# Nanobody substitutions against a DUF1330 domain-containing protein from Actinomycetota

Target: MATLVVLSTPRVGEEEALQTYVQQVMPLLVGAGGTVVKRVGITDVVAGSPGPGFVFVMDFEKVTTIQDVFRSPAYAALIPVRDRGFERMEILITEDLPSTGG

Starting nanobody, numbered sequentially along the chain: QVQLQESGGGLVQAGGSLRLSCAASGSTSGIYGMGWYRQAPGKQRELVAHSYSDGGTLYADSVKGRFTISRDNAKNTVYLQMNSLKPEDTAVYYCNARKEISEMAAIDYWGQGTQVTVSS

This is the structural model for those sequences.
């Protein structure tokens, strides 16, 4: 089990590019077997630097499945519109940690 | 696109009251939060009050007990009742709307602002 976590901050005035990126990246992620787990808007930063405005969480069977999407030519073609639509985006690939026992 | 139109600002004596309104128009589907910010000359824009999608509210400490935010979700309109106004409340007041615009993003929209001037 692997989890994709995306922390995003939209770029002001670039809604069309932002929507284009999401409309095109979502089929790549869903087509690879991703399932949306959580979508939340950030309301307050209790501590730390100003953070991203939105958190998106998606589950996959394997880490390598997520890696393959983001290394694909189809994804590479979206990077310019991603960078136009978002001021900041952190794309994090994670894996489940084993239990250490109770 | 969402347009936000503020109204209700003006000149008022200290101790007086004003009621601000802000109506959202355009592509309003997906608006989930609305609020008020203000900016005085030479200062940064600061939160005044916010209305969350779950009905909760947040107020800046400086206005707590004097200002009340309320919302009519059917009309995509937010209100700010400002009582016991002080000269330090003088600022341009901006309406804010938070809208989900895609599966992976939400964005803030801002109004043009309405001037509130509180004379001593």
């Amino acid at each position: 089990m692997a989890t994709l976590v995306v922390l995003s901050t939209p770029r002001v005035g670039e809604e069309e590019a932002l929507q284009t990126y999401v409309q095109q990246v979502m089929p790549l992620l869903v087509g690879a077997g991703g399932t949306v787990v959580k979508r939340v808007g950030i309301t307050d930063v209790v501590a730390g630097s100003p953070g991203p405005g939105f958190v998106f969480v998606m589950d996959f069977e394997k880490v390598t499945t997520i890696q393959d999407v983001f290394r694909s030519p189809a994804y590479a073609a979206l990077i310019p519109v991603r960078d136009r639509g978002f001021e900041r985006m952190e794309i994090l690939i994670t894996e489940d940690l084993p239990s250490t026992g109770g | 696109q969402v347009q936000l139109q503020e109204s209700g600002g003006g000149l008022v004596q200290a101790g007086g009251s004003l009621r601000l309104s802000c109506a959202a128009s355009g592509s309003t589907s997906g608006i989930y939060g609305m609020g008020w910010y203000r900016q005085a000359p030479g200062k940064q824009r600061e939160l005044v009050a916010h209305s969350y999608s779950d009905g909760g509210t947040l107020y800046a400490d400086s206005v707590k007990g004097r200002f009340t935010i309320s919302r009519d979700n059917a009309k995509n309109t937010v209100y700010l009742q400002m009582n016991s106004l002080k000269p330090e409340d003088t600022a341009v007041y901006y309406c804010n709307a938070r809208k989900e615009i895609s599966e992976m993003a939400a964005i803030d929209y801002w109004g043009q602002g309405t001037q509130v001037t509180v004379s001593s």

Nothing was measured in the lab, so every structure and outcome here is a computed prediction.

## Step 1: E100Y

With E100Y present, the binder's predicted hold on the target loosened sharply. E100, in CDR3, had formed a salt bridge with target R39, which a neutral tyrosine cannot do. No reliable binding pose emerged, suggesting that the charge pair mattered. The starting sequence remained the working design.

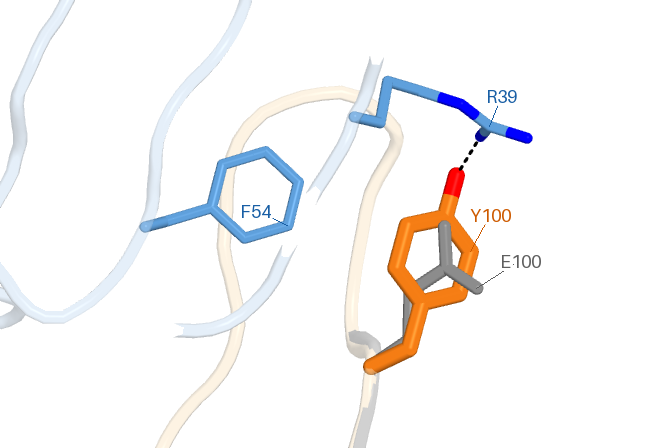
E100Y near target R39 and F54, with the old side chain in gray, the new one in orange and target residues in blue. Only one of the repeated predictions is pictured each time, with dashes for its possible hydrogen bonds; only those that persist from model to model count as bonds in the text.

## Step 2: L58I, E100D, A106V

The L58I, E100D, A106V mutant showed enhanced predicted binding and became the working design. The shorter D100 kept the bridge to target R39, V106 still lay against target F54, and I58 in CDR2 only grazed the target. Binder S102 gained a backbone hydrogen bond to target R39, while binder M104 traded target V6 for V25. No single substitution could be credited.

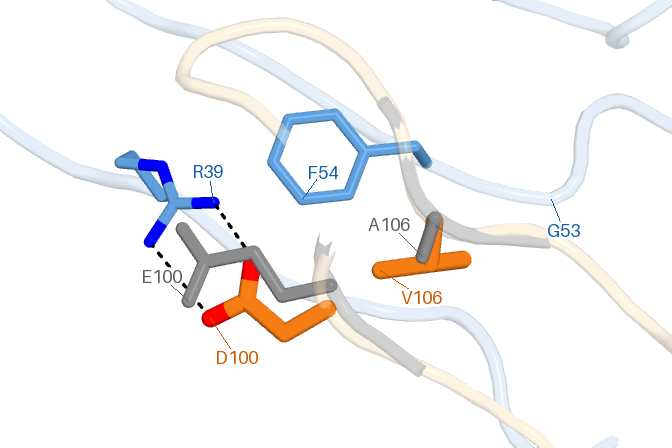
A106V and E100D beside target R39, G53 and F54.

## Step 3: Y52N, R98M, D100P, I107V

Once Y52N, R98M, D100P and I107V were in the sequence, predicted affinity was far lower, with no credible pose. Binder R98 had hydrogen-bonded to the backbone of target I42 and T43, which methionine's side chain cannot replicate, and proline could not bridge to target R39. Binder Y52 and I107, which had rested on target T43 and on P10, E15 and L18 respectively, both shrank. Any of these changes may have contributed.

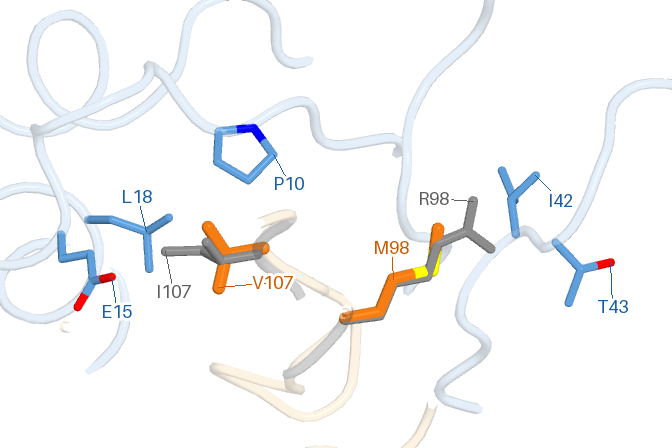
I107V and R98M laid onto the earlier design's pose, with target P10, E15, L18, I42 and T43.

## Step 4: I101V, M104R, I107L

The combination I101V, M104R and I107L badly hurt predicted binding, leaving the pose uncertain. Binder M104 had nestled against target V22, V25 and F56, a hydrophobic patch that probably suits a charged arginine poorly. The milder substitutions reshaped side chains touching target Q19 (position 101) and P10, E15 and L18 (position 107), so arginine could not be blamed alone.

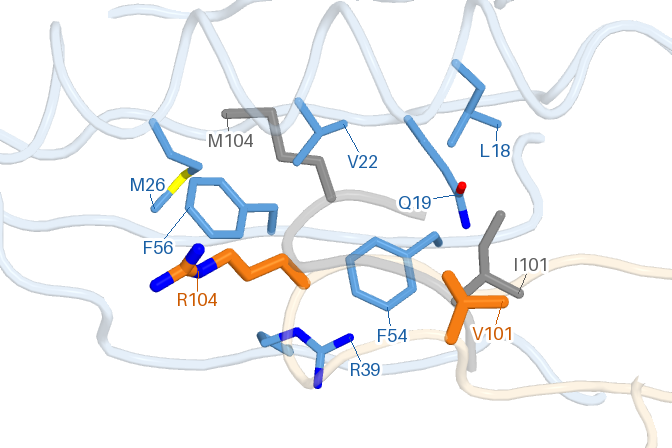
M104R and I101V laid onto the earlier design's pose, with target L18, Q19, V22, M26, R39, F54 and F56.

## Step 5: H50R, Y52F, I58L, V106A

With H50R, Y52F, I58L and V106A present, the modelled hold tightened, and this became the working design, with positions 58 and 106 back to their starting residues. In CDR2, the longer R50 reached target T43, where histidine had made no lasting contact, while F52 lost steady contact with it. L58 stayed marginal and A106 still met target F54.

Binder framework residues joined in, Y37 hydrogen-bonding to the target T43 backbone and L47 resting on target D44, and binder R98 reached target G41. This wider footprint may have outweighed the contacts lost by binder M104 (target S8, V25) and A105 (target L18).

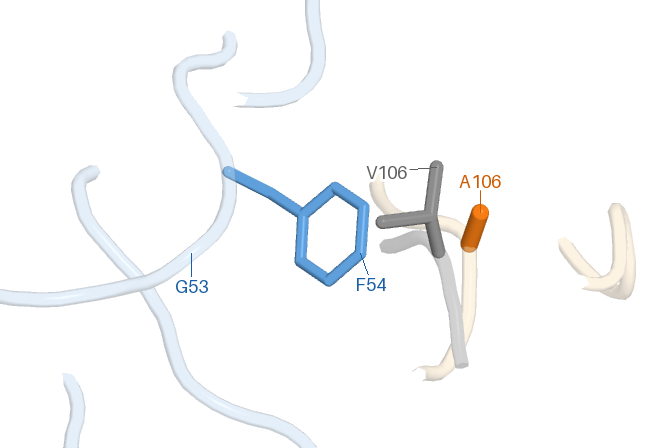
V106A beside target G53 and F54.

## Step 6: R98L, D100L, E103D

The R98L, D100L, E103D mutant had greatly diminished predicted binding and no dependable pose. The leucines could supply neither R98's hydrogen bond to the target I42 backbone nor D100's bridge to target R39. E103D shortened a side chain lying on target M26. The lost polar contacts were a likely cause, though not isolated.

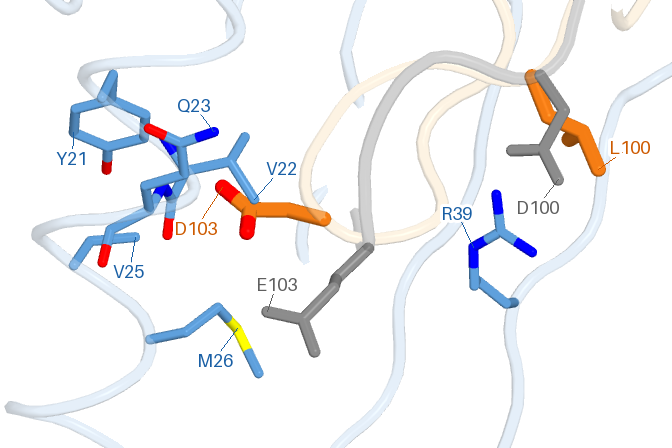
E103D and D100L laid onto the earlier design's pose, with target Y21, V22, Q23, V25, M26 and R39.

## Step 7: L58F, I107L, Y109G

Once L58F, I107L and Y109G were introduced, expected affinity fell steeply and no pose could be trusted. Glycine removed the ring that had covered target V12 and the hydrogen bond to target E15. Binder I107 had occupied the same patch, so both substitutions may have weakened it. L58F added bulk where leucine had only brushed target T43.

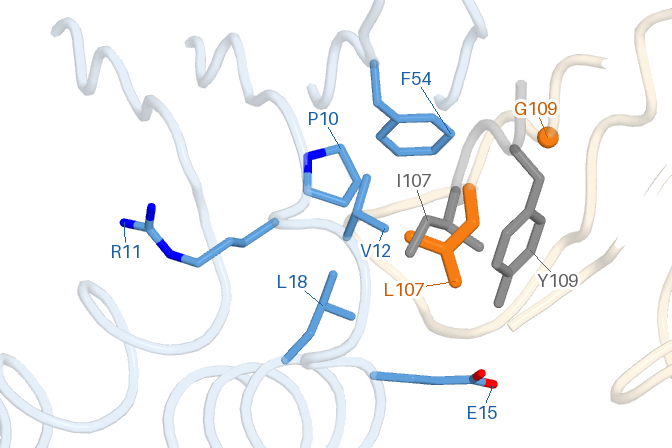
I107L and Y109G near target P10, R11, V12, E15, L18 and F54.

## Step 8: D108S

D108S alone did considerable harm to predicted binding. The aspartate had only skimmed target V12 and F54, and serine made no stable contact. Yet the pose shifted: binder Y37, L47 and R98 lost their contacts with target T43, D44 and G41 respectively, although binder E103 gained a salt bridge to target R39. D108 may have helped position CDR3.

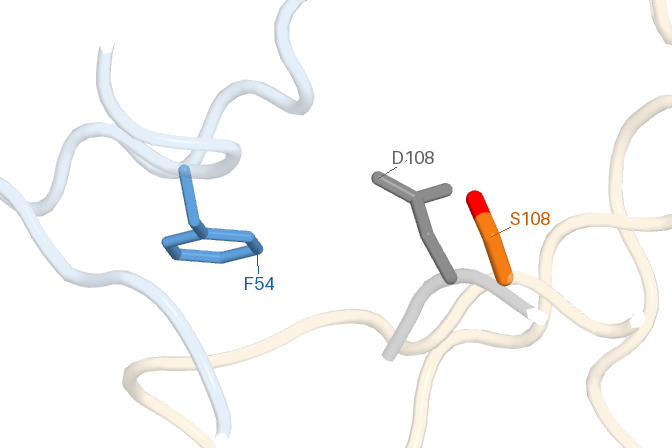
D108S beside target F54.

## Step 9: Y32L

With Y32L present, the predicted hold tightened, and the substitution was carried into the working design. Neither tyrosine nor leucine at this CDR1 position touched the target consistently, so the contacts did not explain the gain.

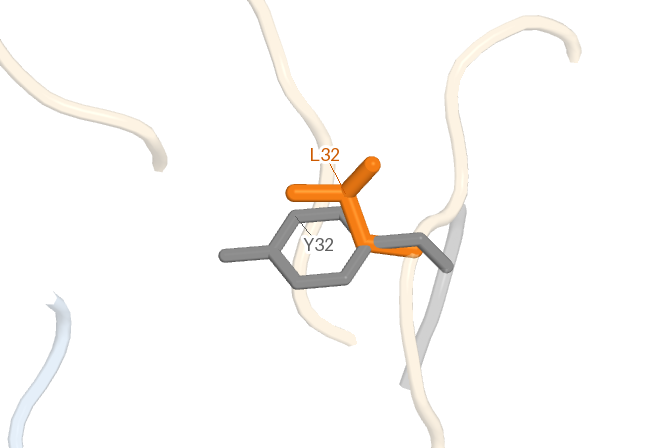
Y32L, with no target residue close enough to be drawn.

## Step 10: R50M, L58A, I101S

The R50M, L58A, I101S mutant showed severely diminished predicted binding, without a convincing pose. Binder I101 had leaned on target E15 and L18, its backbone bonding to Q19, and a small polar serine would cover less of that helix. The other substitutions altered the residues facing target T43, so the cause stayed unresolved.

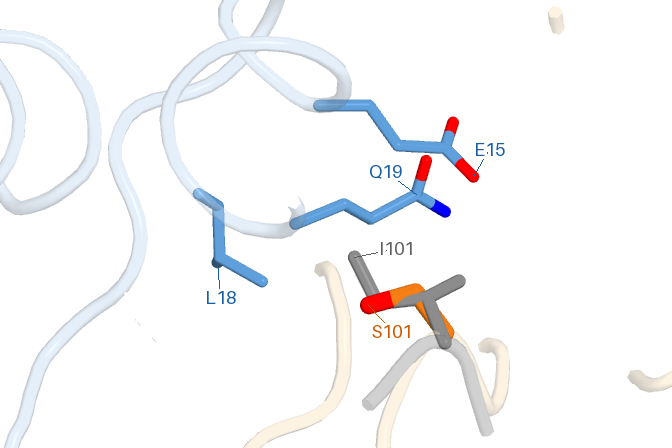
I101S beside target E15, L18 and Q19.

## Step 11: R98Y, A105S, A106F, I107F

Once R98Y, A105S, A106F and I107F were in place, computed affinity was much lower and the pose indeterminate. The arginine bonding to the backbone of target G41 and I42 was gone, and a hydroxyl now sat where A105 had met target P10 and F54. The phenylalanines may have crowded the surface around target F54, P10 and V12.

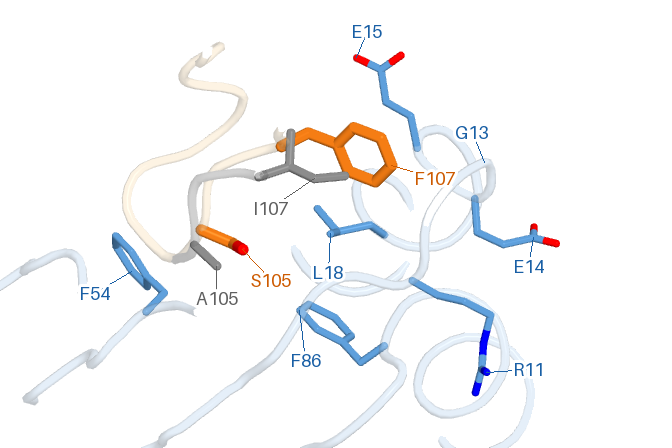
I107F and A105S near target R11, G13, E14, E15, L18, F54 and F86.

## Step 12: R98S

R98S by itself hurt predicted binding greatly, and no reliable pose remained. Arginine had lain along target G41 and F54 while hydrogen-bonding to the G41 and I42 backbone. Serine was probably too short for either job.

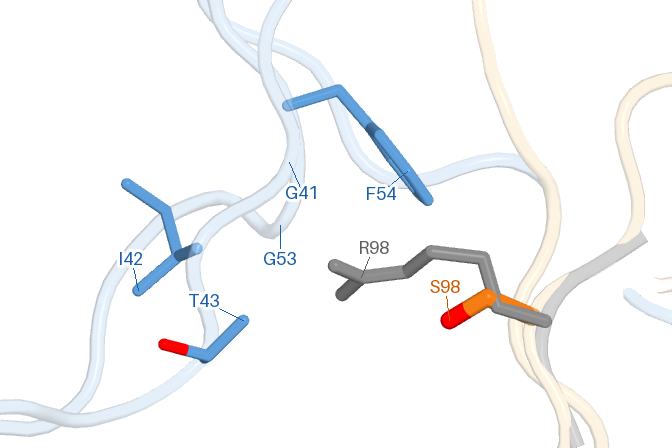
R98S laid onto the earlier design's pose, with target G41, I42, T43, G53 and F54.

## Step 13: R98Y, E103I, I107V

With R98Y, E103I and I107V present, the modelled hold loosened markedly. Y98 touched target G41 and bonded to the G53 backbone, but lost arginine's hydrogen bonds. I103 still met target M26, whereas V107 kept target P10 and gave up V12 and E15. Binder Y37, Q44 and L47 also lost their contacts with target T43, P50 and D44. Binder A105's new contacts with target L18 and F86 apparently did not compensate.

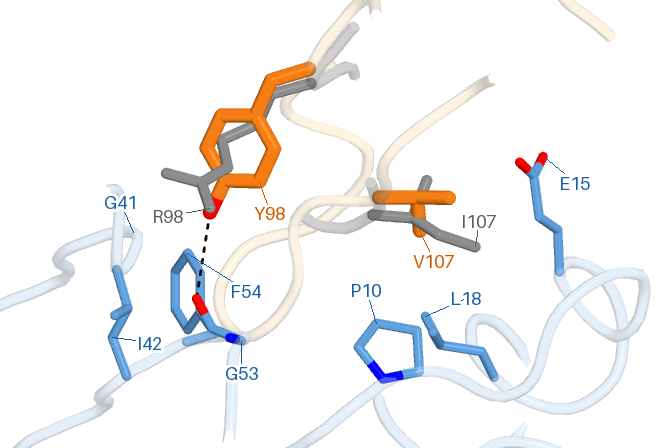
R98Y and I107V with target P10, E15, L18, G41, I42, G53 and F54.

## Step 14: A106Y

The A106Y mutant had much weaker predicted binding, despite making more contacts at that position. Alanine had met only target F54, while tyrosine also reached V40, G41 and G53 and added hydrogen bonds to the target backbone. However, binder R98 lost target F54, and binder I101 lost target E15 and its bond to Q19. The ring seemed to fit at its neighbors' expense.

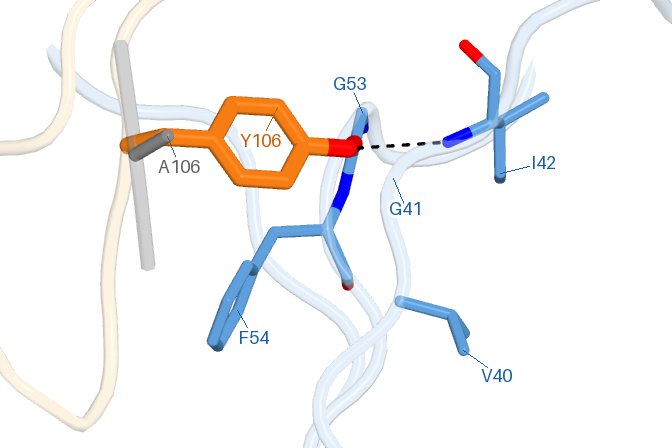
A106Y among target V40, G41, I42, G53 and F54.

## Step 15: I101M, A106G, D108F

Once I101M, A106G and D108F were in the sequence, predicted affinity dropped heavily, with no credible pose. Binder A106 and D108 had both touched target F54; one lost its methyl group and the other became bulky and uncharged. A flexible methionine replaced the branched side chain on target E15 and L18. Their effects could not be separated.

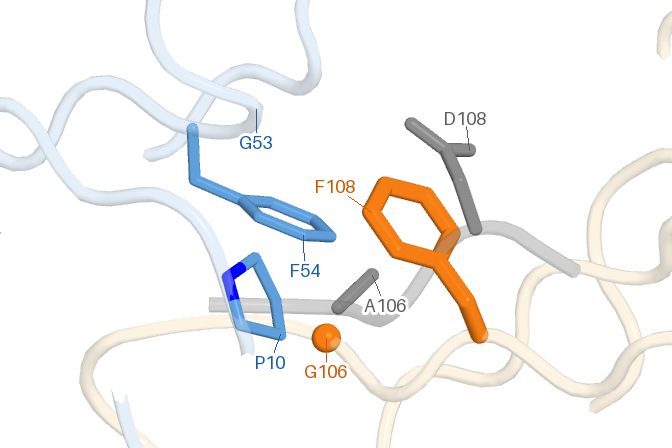
D108F and A106G near target P10, G53 and F54.

## Step 16: D100P

D100P was very damaging to predicted binding. The bridge to target R39 vanished, and proline made no lasting contact. Binder R98 also lost its bond to the target G41 backbone, and binder S102 left target V22. Together with E100Y, this pointed to a need for negative charge here, though proline may also have distorted the loop.

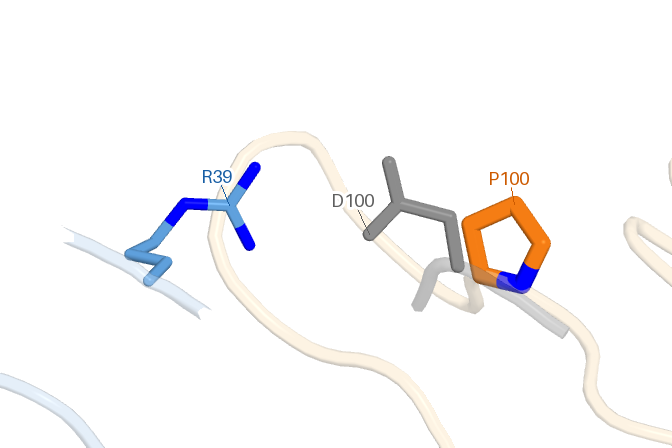
D100P beside target R39.

## The resulting design and what the target favors

The best design came from step 9 and carried Y32L, H50R, Y52F and E100D. Its predicted binding was far better than the starting design's, with a confidently modelled interface.

Final sequence: QVQLQESGGGLVQAGGSLRLSCAASGSTSGILGMGWYRQAPGKQRELVARSFSDGGTLYADSVKGRFTISRDNAKNTVYLQMNSLKPEDTAVYYCNARKDISEMAAIDYWGQGTQVTVSS

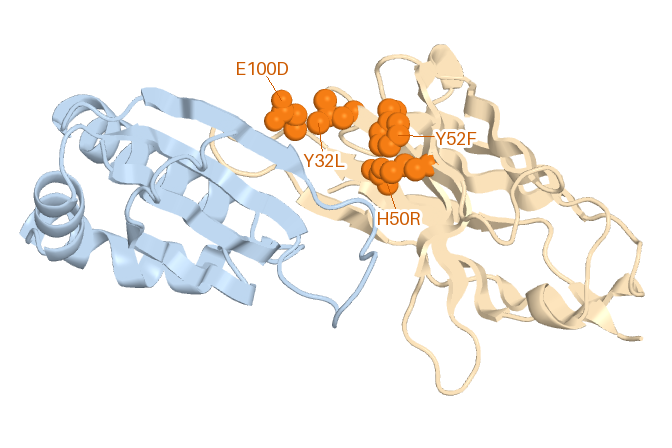
The whole final complex, with the target in pale blue, the binder in pale orange and side chains that differ from the start as orange spheres.

The predictions favored an interface carried by CDR3, with arginine at binder position 98 bonding to the target G41 and I42 backbone and an acid at 100 pairing with target R39. They also favored aspartate at 108 and a small side chain, alanine or valine, at 106 against target F54.

Hydrophobic binder residues covered the rest: I101 on target E15 and L18, M104 on V22 and F56, A105 on P10 and F54, and I107 and Y109 around V12 and E15. These were only changed in combination, so their individual importance was less certain. Binder Y37, L47, R50 and F52 extended the final interface over target T43 and D44, and leucine was preferred to tyrosine at 32 for reasons the contacts left open.

The predictions argued against shortening R98, neutralizing position 100, replacing D108 with serine or putting an aromatic ring at 106, even where that ring added contacts of its own.